# Side-chain variants of a nanobody against flavin reductase

An aspartate carries its negative charge on a small, glycine-flanked loop of bacterial flavin reductase. This loop, a second loop and nearby strand residues form the site for a 121-residue nanobody. None of these binders has been made or assayed; all structures and outcomes are predictions.

Target sequence: MVKATDFKNAMSFLSSAVNVVTTMGDAGRHGFTASAVCSVTDTPPTLLVCMNKSSRSHLSFLENKVLCVNVLNAEQEHLANSFASSKLSSDERFKLAEWGALETGAPILKNALVSFDCEISQIQEVGTHTIFICPIVAIQKNQQDQALVYFNRHYHQVGETVFV

Starting nanobody: QWQLVESGGGLVQAGGSLRLSCTASGRSSDTHYMGWYRQTAGNEREWVAFIWKSGATAYADSVKGRFTISRDNAKNTVYLQMNSLKPEDTAVYYCARKYWDDSLLRLYAYWGQGTPVTVSS

Backbone model:
């Protein structure tokens, strides 16, 4: 059995896009910072999101049944930190940026690199986490072209093409 | 299963007001939100205002402070009060109901027929 500390140390080398995942509905407006987002299939277009069940907004995502994955651009590190901070209320987090909507009503981050507006069609619980299976119903791509990446416990900027 | 009956559109001078109504028939328990979209010629339909069952609301930046969405649950009716109208508010306004289909576990929309609003300068 792999130790939890060994797992966490090794996973820090799995470079990931940084996202703010949002929801809106009868359970209110909520969001959290996530790196565990993955494309599943294009038939139909579907992604997954993993969320810690101990998060204060976990029940709200289940009740609202919609989410938006807002992929952060290289200049949005402050939002990544704010939506990960337990010291800020939902309203305080959302006041740090401008938000819109597309189809589901889930908040769309203005000037994100790209936003994926989604339904939550299935859930799977695994240990401390829930996997949301999320069909994509709308996409907004903005003009930003540099991504925020998390690697080895630090934020990095990615956007320069390198040919070998 | 759902029918949406819209009313209240028309011609109004800039600075004027209109109130749109959208009456829905059918169950409301599976409704995610109701709201309004608008569409100008040659452009994609854009959201205007949403209202959830909780009473929470959201507004597009272009209408915030001028438009108010509200609901009368007893009448299954959603209203859009449009004040301080500008020529750029000229569009066809569509009522929308987004609902969960329990058998398909998907979010669907019903749309009204659209109600034209013209704001003259």
């Amino acid at each position: 059995m792999v130790k939890a500390t060994d797992f966490k140390n090794a996973m820090s080398f799995l470079s990931s896009a940084v996202n703010v995942v949002t929801t809106m509905g009868d359970a209110g407006r909520h969001g959290f910072t996530a790196s565990a987002v993955c494309s599943v299939t294009d038939t139909p277009p579907t992604l997954l999101v993993c969320m810690n069940k101990s998060s204060r907004s976990h029940l709200s995502f289940l009740e609202n049944k919609v989410l938006c994955v807002n992929v952060l651009n290289a200049e949005q590190e402050h939002l990544a930190n704010s939506f990960a901070s337990s010291k800020l209320s939902s309203d305080e987090r959302f006041k740090l940026a401008e938000w819109g909507a597309l189809e589901t009503g889930a908040p769309i981050l203005k000037n994100a690199l790209v936003s994926f507006d989604c339904e939550i069609s299935q859930i799977q619980e695994v240990g401390t986490h829930t996997i949301f299976i999320c069909p994509i119903v709308a996409i907004q791509k903005n003009q930003q072209d540099q991504a925020l990446v998390y690697f080895n416990r630090h934020y990095h900027q990615v956007g320069e093409t390198v040919f070998v | 299963q759902w029918q949406l009956v819209e009313s209240g559109g028309g011609l109004v001078q800039a600075g004027g007001s209109l109130r749109l109504s959208c009456t829905a028939s059918g169950r409301s328990s599976d409704t995610h939100y109701m709201g309004w979209y608008r569409q100008t010629a040659g452009n994609e339909r854009e959201w205007v205002a949403f209202i959830w069952k909780s009473g929470a609301t959201a507004y597009a930046d272009s209408v915030k402070g001028r438009f108010t969405i509200s609901r009368d649950n007893a009448k299954n009716t959603v209203y859009l009060q449009m004040n301080s109208l500008k020529p750029e508010d000229t569009a066809v306004y569509y009522c929308a109901r987004k609902y969960w289909d329990d058998s398909l576990l998907r979010l669907y929309a019903y749309w009204g027929q659209g109600t034209p609003v013209t704001v003259s300068s």

Numbering is sequential along each chain, without an antibody scheme. Of the binder's three variable loops, CDR1 lies against target Thr104, CDR2 meets the aspartate, Asp26, and CDR3 reaches target Lys65, Glu103 and Glu119. Each step is compared with the parent sequence, the best design so far.

1. If the binder takes on tryptophan in place of Leu107, its engagement with the target will likely be enhanced. This CDR3 leucine rests against target Thr104 and Glu119. The larger ring keeps Glu119, reaches Lys65 and Val66, and hydrogen-bonds to the Lys65 backbone, while binder Ser54 gains a bond to target Asp26. These gains apparently outweigh contacts lost by binder His32 and Tyr37. The mutation is kept.

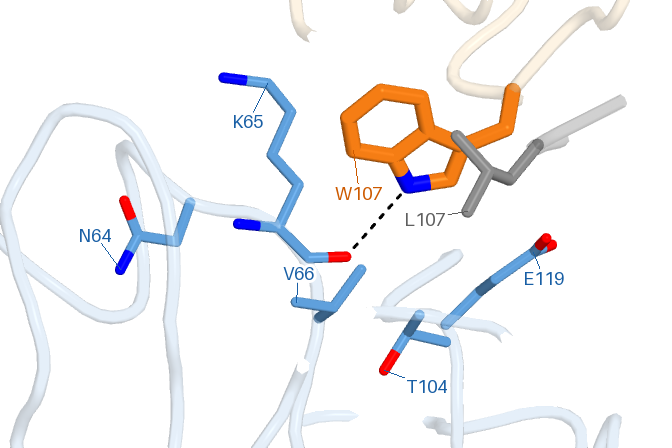
Tryptophan (orange) in place of Leu107 (gray), with target Lys65, Val66, Thr104 and Glu119 in blue. In every panel, a dashed line is a polar contact in that particular model; the text counts only contacts that most of the models share.

2. For alanine in place of Leu105, the predicted binding verdict is neutral. Either CDR3 side chain only grazes target Ser121, so shortening it probably costs little. The parent sequence stands.

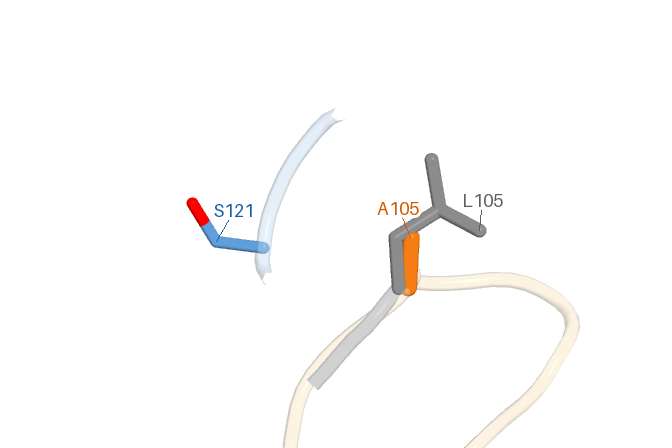
Alanine in place of Leu105, beside target Ser121.

3. In short, isoleucine in place of Trp100 likely means worse binding. Both CDR3 residues lie against target Lys65, and binder His32 and Tyr37 even gain contacts, so the contacts do not explain the decline. A flat ring may cover lysine's hydrocarbon stem better. Trp100 stays.

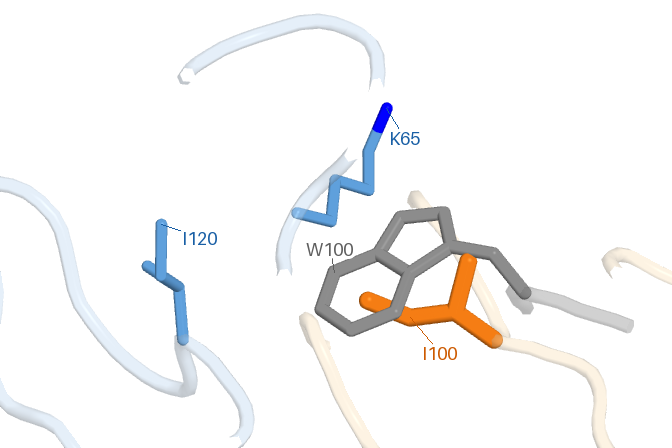
Isoleucine in place of Trp100, with target Lys65 and Ile120.

4. With phenylalanine in place of Tyr33, arginine in place of Ser103 and leucine in place of Trp107, the binder is predicted to bind far better. In CDR1, tyrosine only skims target Glu103 and Thr104, whereas phenylalanine, lacking the hydroxyl, settles against Thr104 and Gly105. In CDR3, Arg103 finds no steady partner, and Leu107 trades target Lys65 and Val66 for Thr104 and a backbone hydrogen bond to Glu119. Binder His32, Tyr37 and Phe50 gain contacts, while Ser54 loses one. Closer packing at position 33 may contribute, but no mutation is isolated. All three are carried forward.

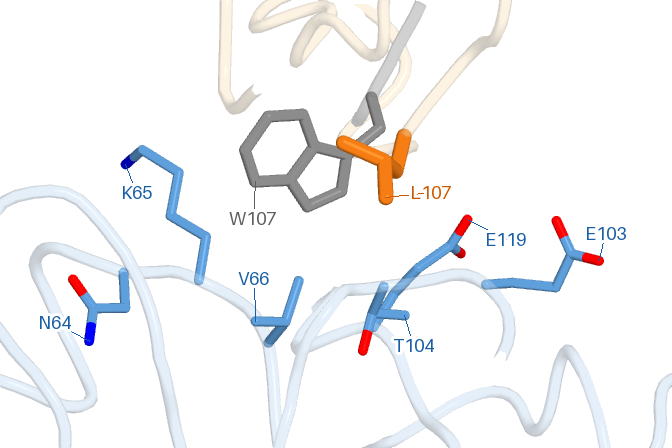
Leucine in place of Trp107, with target Lys65, Val66, Thr104 and Glu119.

5. The variant with arginine in place of Lys53 is expected to bind about equally. This CDR2 position gains a salt bridge to target Asp26, but both it and binder Ser54 lose backbone hydrogen bonds to that aspartate. The changes seem to cancel, and Lys53 stays.

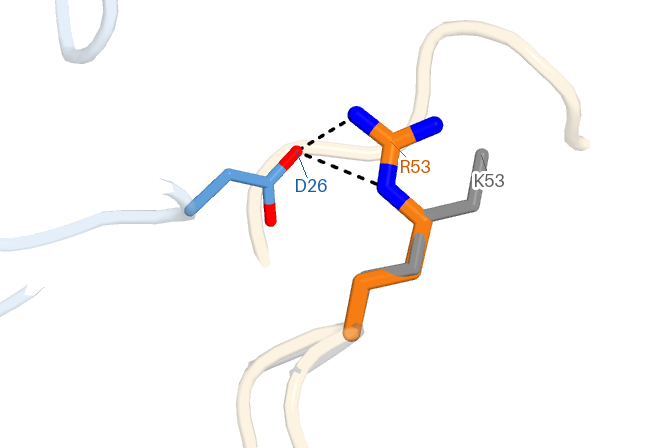
Arginine in place of Lys53, beside target Asp26.

6. If glycine goes in place of Asp102 and asparagine in place of Leu107, the parent sequence is predicted to remain much the better binder. The variant has no reliable placement. In the parent's CDR3, Asp102 merely brushes target Lys65, while Leu107 sits against Thr104 and Glu119. A polar amide may spoil that packing, or glycine may loosen the loop.

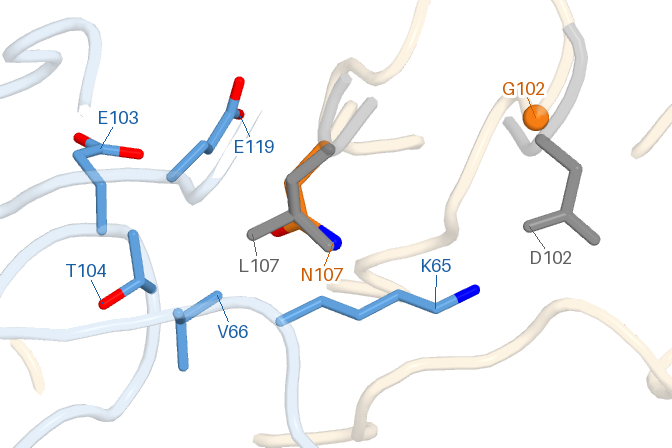
Asparagine in place of Leu107 and glycine in place of Asp102, with target Lys65, Thr104 and Glu119.

7. If the binder takes on aspartate in place of Phe33 and lysine in place of Arg106, its predicted engagement is greatly impaired. The parent rests Phe33 on target Thr104 and Gly105, and CDR3 Arg106 on Glu119; the variant's position is uncertain. Burying a charge where a ring lay is plausibly the costlier change. Neither is kept.

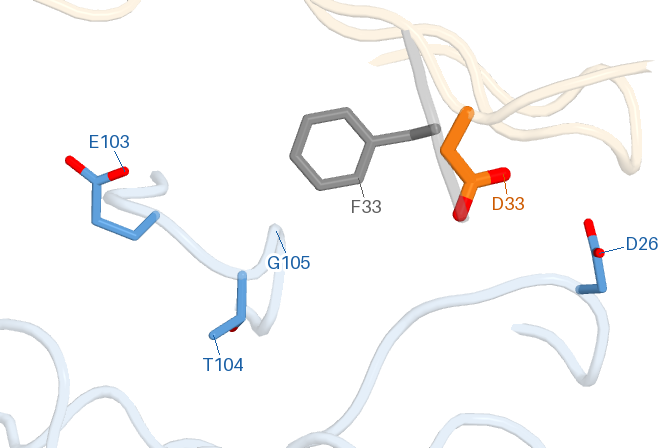
Aspartate in place of Phe33, overlaid on the parent's pose near target Thr104 and Gly105.

8. For leucine in place of Trp52, the predicted verdict is strongly unfavorable. The CDR2 tryptophan spans target Met24, Gly25 and Gly105, and without it no convincing complex emerges. Glycines leave backbone exposed for a broad ring to lie on, and leucine is probably too small to bridge both loops. Trp52 stays.

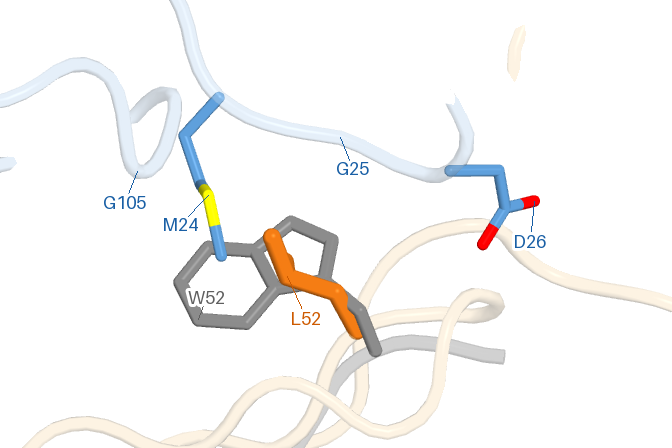
Leucine in place of Trp52, overlaid on the parent's pose near target Met24, Gly25 and Gly105.

9. In brief, tryptophan in place of Phe33, tyrosine in place of Leu105 and leucine in place of Arg106 likely mean far worse binding. The original residues meet target Thr104 and Gly105, Ser121, and Glu119, respectively; the new contacts cannot be assigned. Larger rings may crowd the interface, and leucine removes a positive charge beside the glutamate. The parent sequence stands.

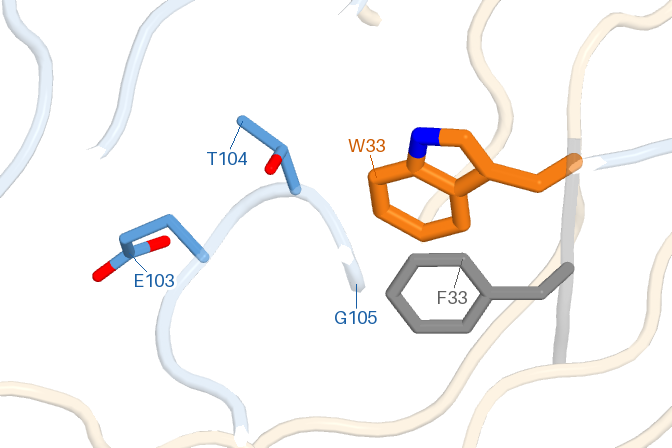
Tryptophan in place of Phe33, with target Glu103, Thr104 and Gly105.

10. With tyrosine in place of Phe33, isoleucine in place of Trp52 and lysine in place of Arg106, the binder is expected to bind far worse. The parent's packing on target Met24, Gly25, Thr104, Gly105 and Glu119 gives way to an uncertain arrangement. Step 8 suggests that losing Trp52 could suffice. All three are discarded.

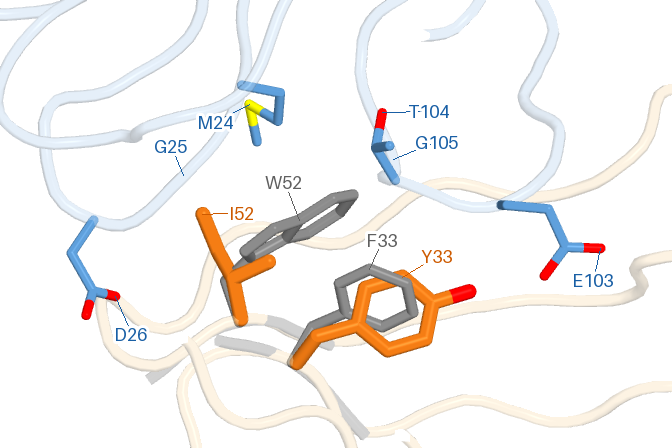
Isoleucine in place of Trp52 and tyrosine in place of Phe33, overlaid on the parent's pose near target Met24, Thr104 and Gly105.

11. The variant with aspartate in place of Phe50 and methionine in place of Ala56 is predicted to bind far worse. It cannot be placed with confidence. In the parent's CDR2, Phe50 covers target Ala101 and Gly105, which offer a carboxylate no countercharge, and Ala56 hardly reaches Met24. Aspartate is the likelier cause, though methionine is not tested alone. Neither is retained.

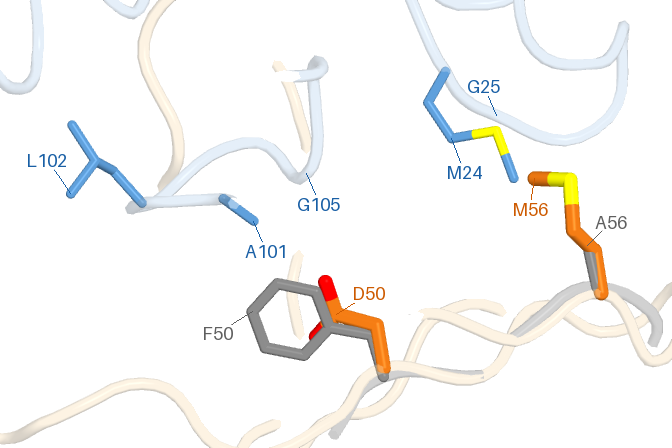
Aspartate in place of Phe50 and methionine in place of Ala56, overlaid on the parent's pose near target Met24, Ala101 and Gly105.

12. If phenylalanine goes in place of Ala56 and alanine in place of Leu105, the parent sequence is predicted to be outperformed. Where Ala56 grazed target Met24, the ring lies across Met24, Asp26 and Gly28. Binder Ala105 still meets target Ser121, and Ser54 regains a hydrogen bond to Asp26, although binder His32 and Phe33 each lose a contact. Since Ala105 is neutral on the earlier parent in step 2, Phe56 probably supplies the gain. Both are carried forward.

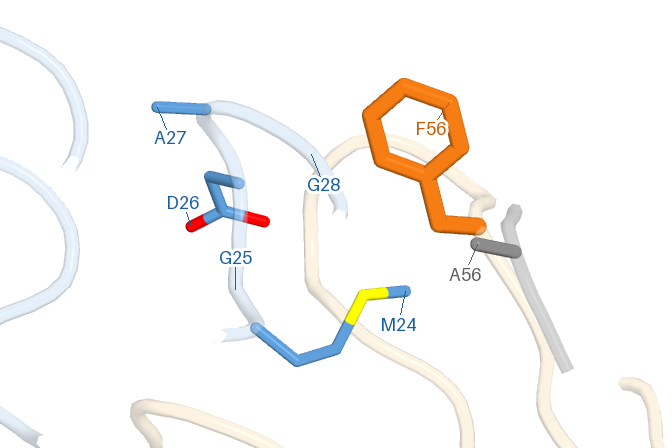
Phenylalanine in place of Ala56, with target Met24, Asp26 and Gly28.

13. If the binder takes on histidine in place of Phe33, alanine in place of Arg106 and phenylalanine in place of Leu107, engagement will likely be greatly impaired. The more polar His33 only skims target Thr104, and Ala106 gives up a marginal contact with Glu119. Phe107 reaches target Lys65 and Val66 but loses Thr104 and the backbone bond to Glu119, which binder Trp100 also leaves. Poorer coverage of Thr104 and Glu119 may be responsible. The parent sequence stands.

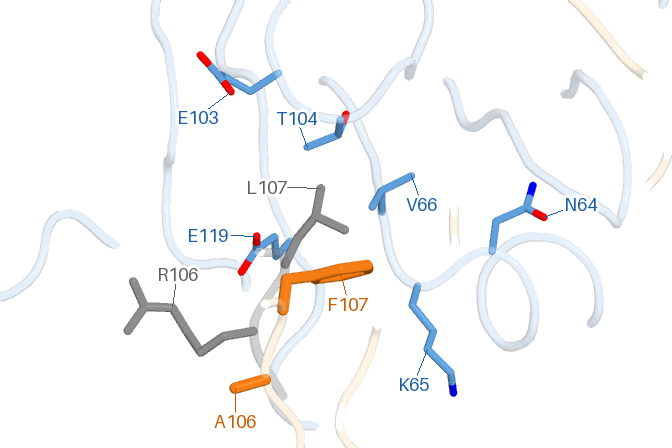
Phenylalanine in place of Leu107 and alanine in place of Arg106, with target Lys65, Val66, Thr104 and Glu119.

14. For glycine in place of Ser54 and lysine in place of Asp102, the computed verdict is strongly unfavorable. The CDR2 serine holds target Asp26 through both backbone and hydroxyl; glycine scarcely meets it, and binder Lys53 and Phe56 lose their Asp26 contacts too. Lys102 drops a faint contact with target Lys65, possibly through repulsion. The broken aspartate network seems the larger loss. Neither mutation is kept.

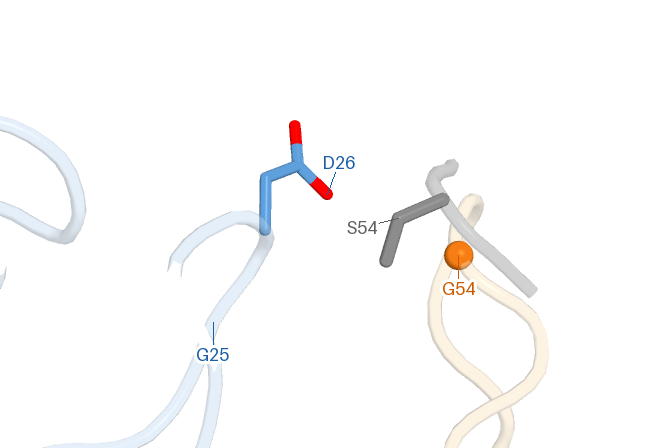
Glycine in place of Ser54, beside target Gly25 and Asp26.

15. In short, phenylalanine in place of Trp100, serine in place of Asp102 and threonine in place of Arg106 likely mean far worse binding. No dependable complex results. The parent's Trp100 spans target Lys65 and Glu119, while the other two make only glancing contact. The smaller ring is therefore a suspect, consistent with step 3. The parent sequence is unchanged.

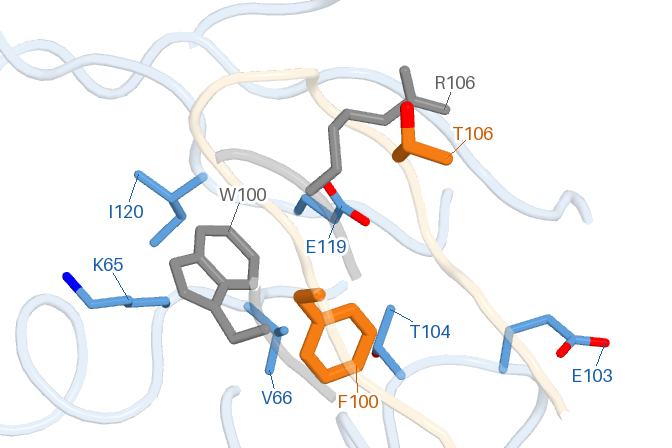
Phenylalanine in place of Trp100 and threonine in place of Arg106, with target Lys65 and Glu119.

16. With methionine in place of Trp100, leucine in place of Asp102 and proline in place of Leu107, the binder is expected to bind far worse. These CDR3 positions face target Lys65, Thr104 and Glu119 in the parent, but the variant's placement is unresolved. Methionine lacks the broad ring, leucine removes a charge, and proline has no backbone NH to offer Glu119. Any could contribute, and none is kept.

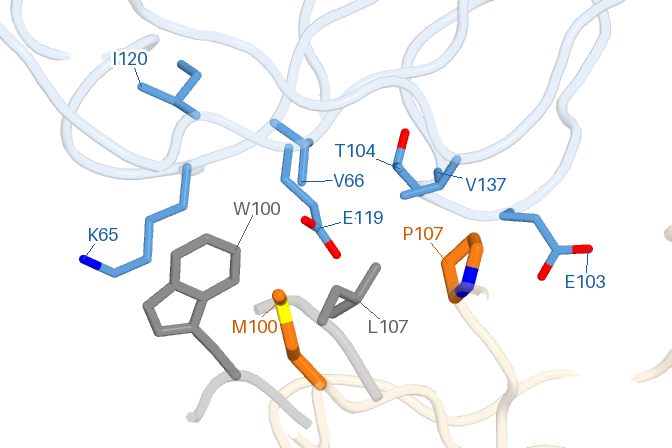
Methionine in place of Trp100 and proline in place of Leu107, overlaid on the parent's pose near target Lys65, Thr104 and Glu119.

The best design overall comes from step 12 and differs from the start by Phe33, Phe56, Arg103 and Ala105. Its interface is modelled with confidence, and it is predicted to bind far better than the start.

Final nanobody: QWQLVESGGGLVQAGGSLRLSCTASGRSSDTHFMGWYRQTAGNEREWVAFIWKSGFTAYADSVKGRFTISRDNAKNTVYLQMNSLKPEDTAVYYCARKYWDDRLARLYAYWGQGTPVTVSS

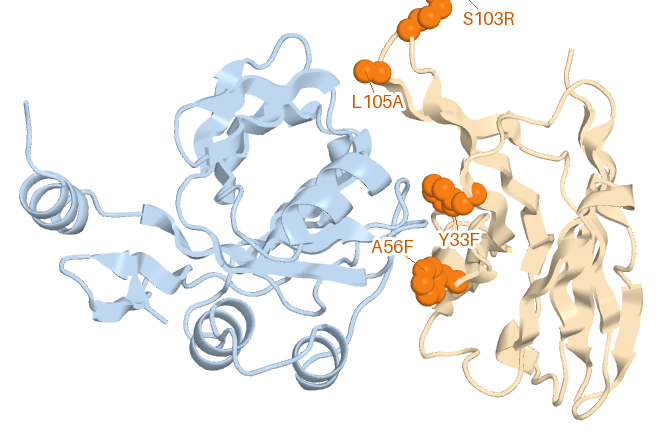
The final complex, with the target pale blue, the binder pale orange and side chains that differ from the start as orange spheres.

Against this target, the predictions favor aromatic rings over the glycine-bearing loops: binder Trp52 across target Met24, Gly25 and Gly105, Phe56 over Met24, Asp26 and Gly28, and, on evidence from combined mutations only, Phe33 on Thr104 and Phe50 on Ala101. They favor hydrogen-bond donors around target Asp26, supplied by binder Ser54 and the backbone at 53, and tryptophan at binder position 100 against target Lys65 and Glu119. Position 107 suits a hydrophobic residue, leucine in the final design, although tryptophan does better in the starting background. Binder Tyr37, Trp47 and Lys98 also hold target residues 100 to 103, but are never varied.

Binder position 105 tolerates alanine, and 53 tolerates arginine. The predictions disfavor shrinking Trp52 or Trp100 and, less certainly, putting aspartate at 33 or 50, glycine at 54, or asparagine or proline at 107.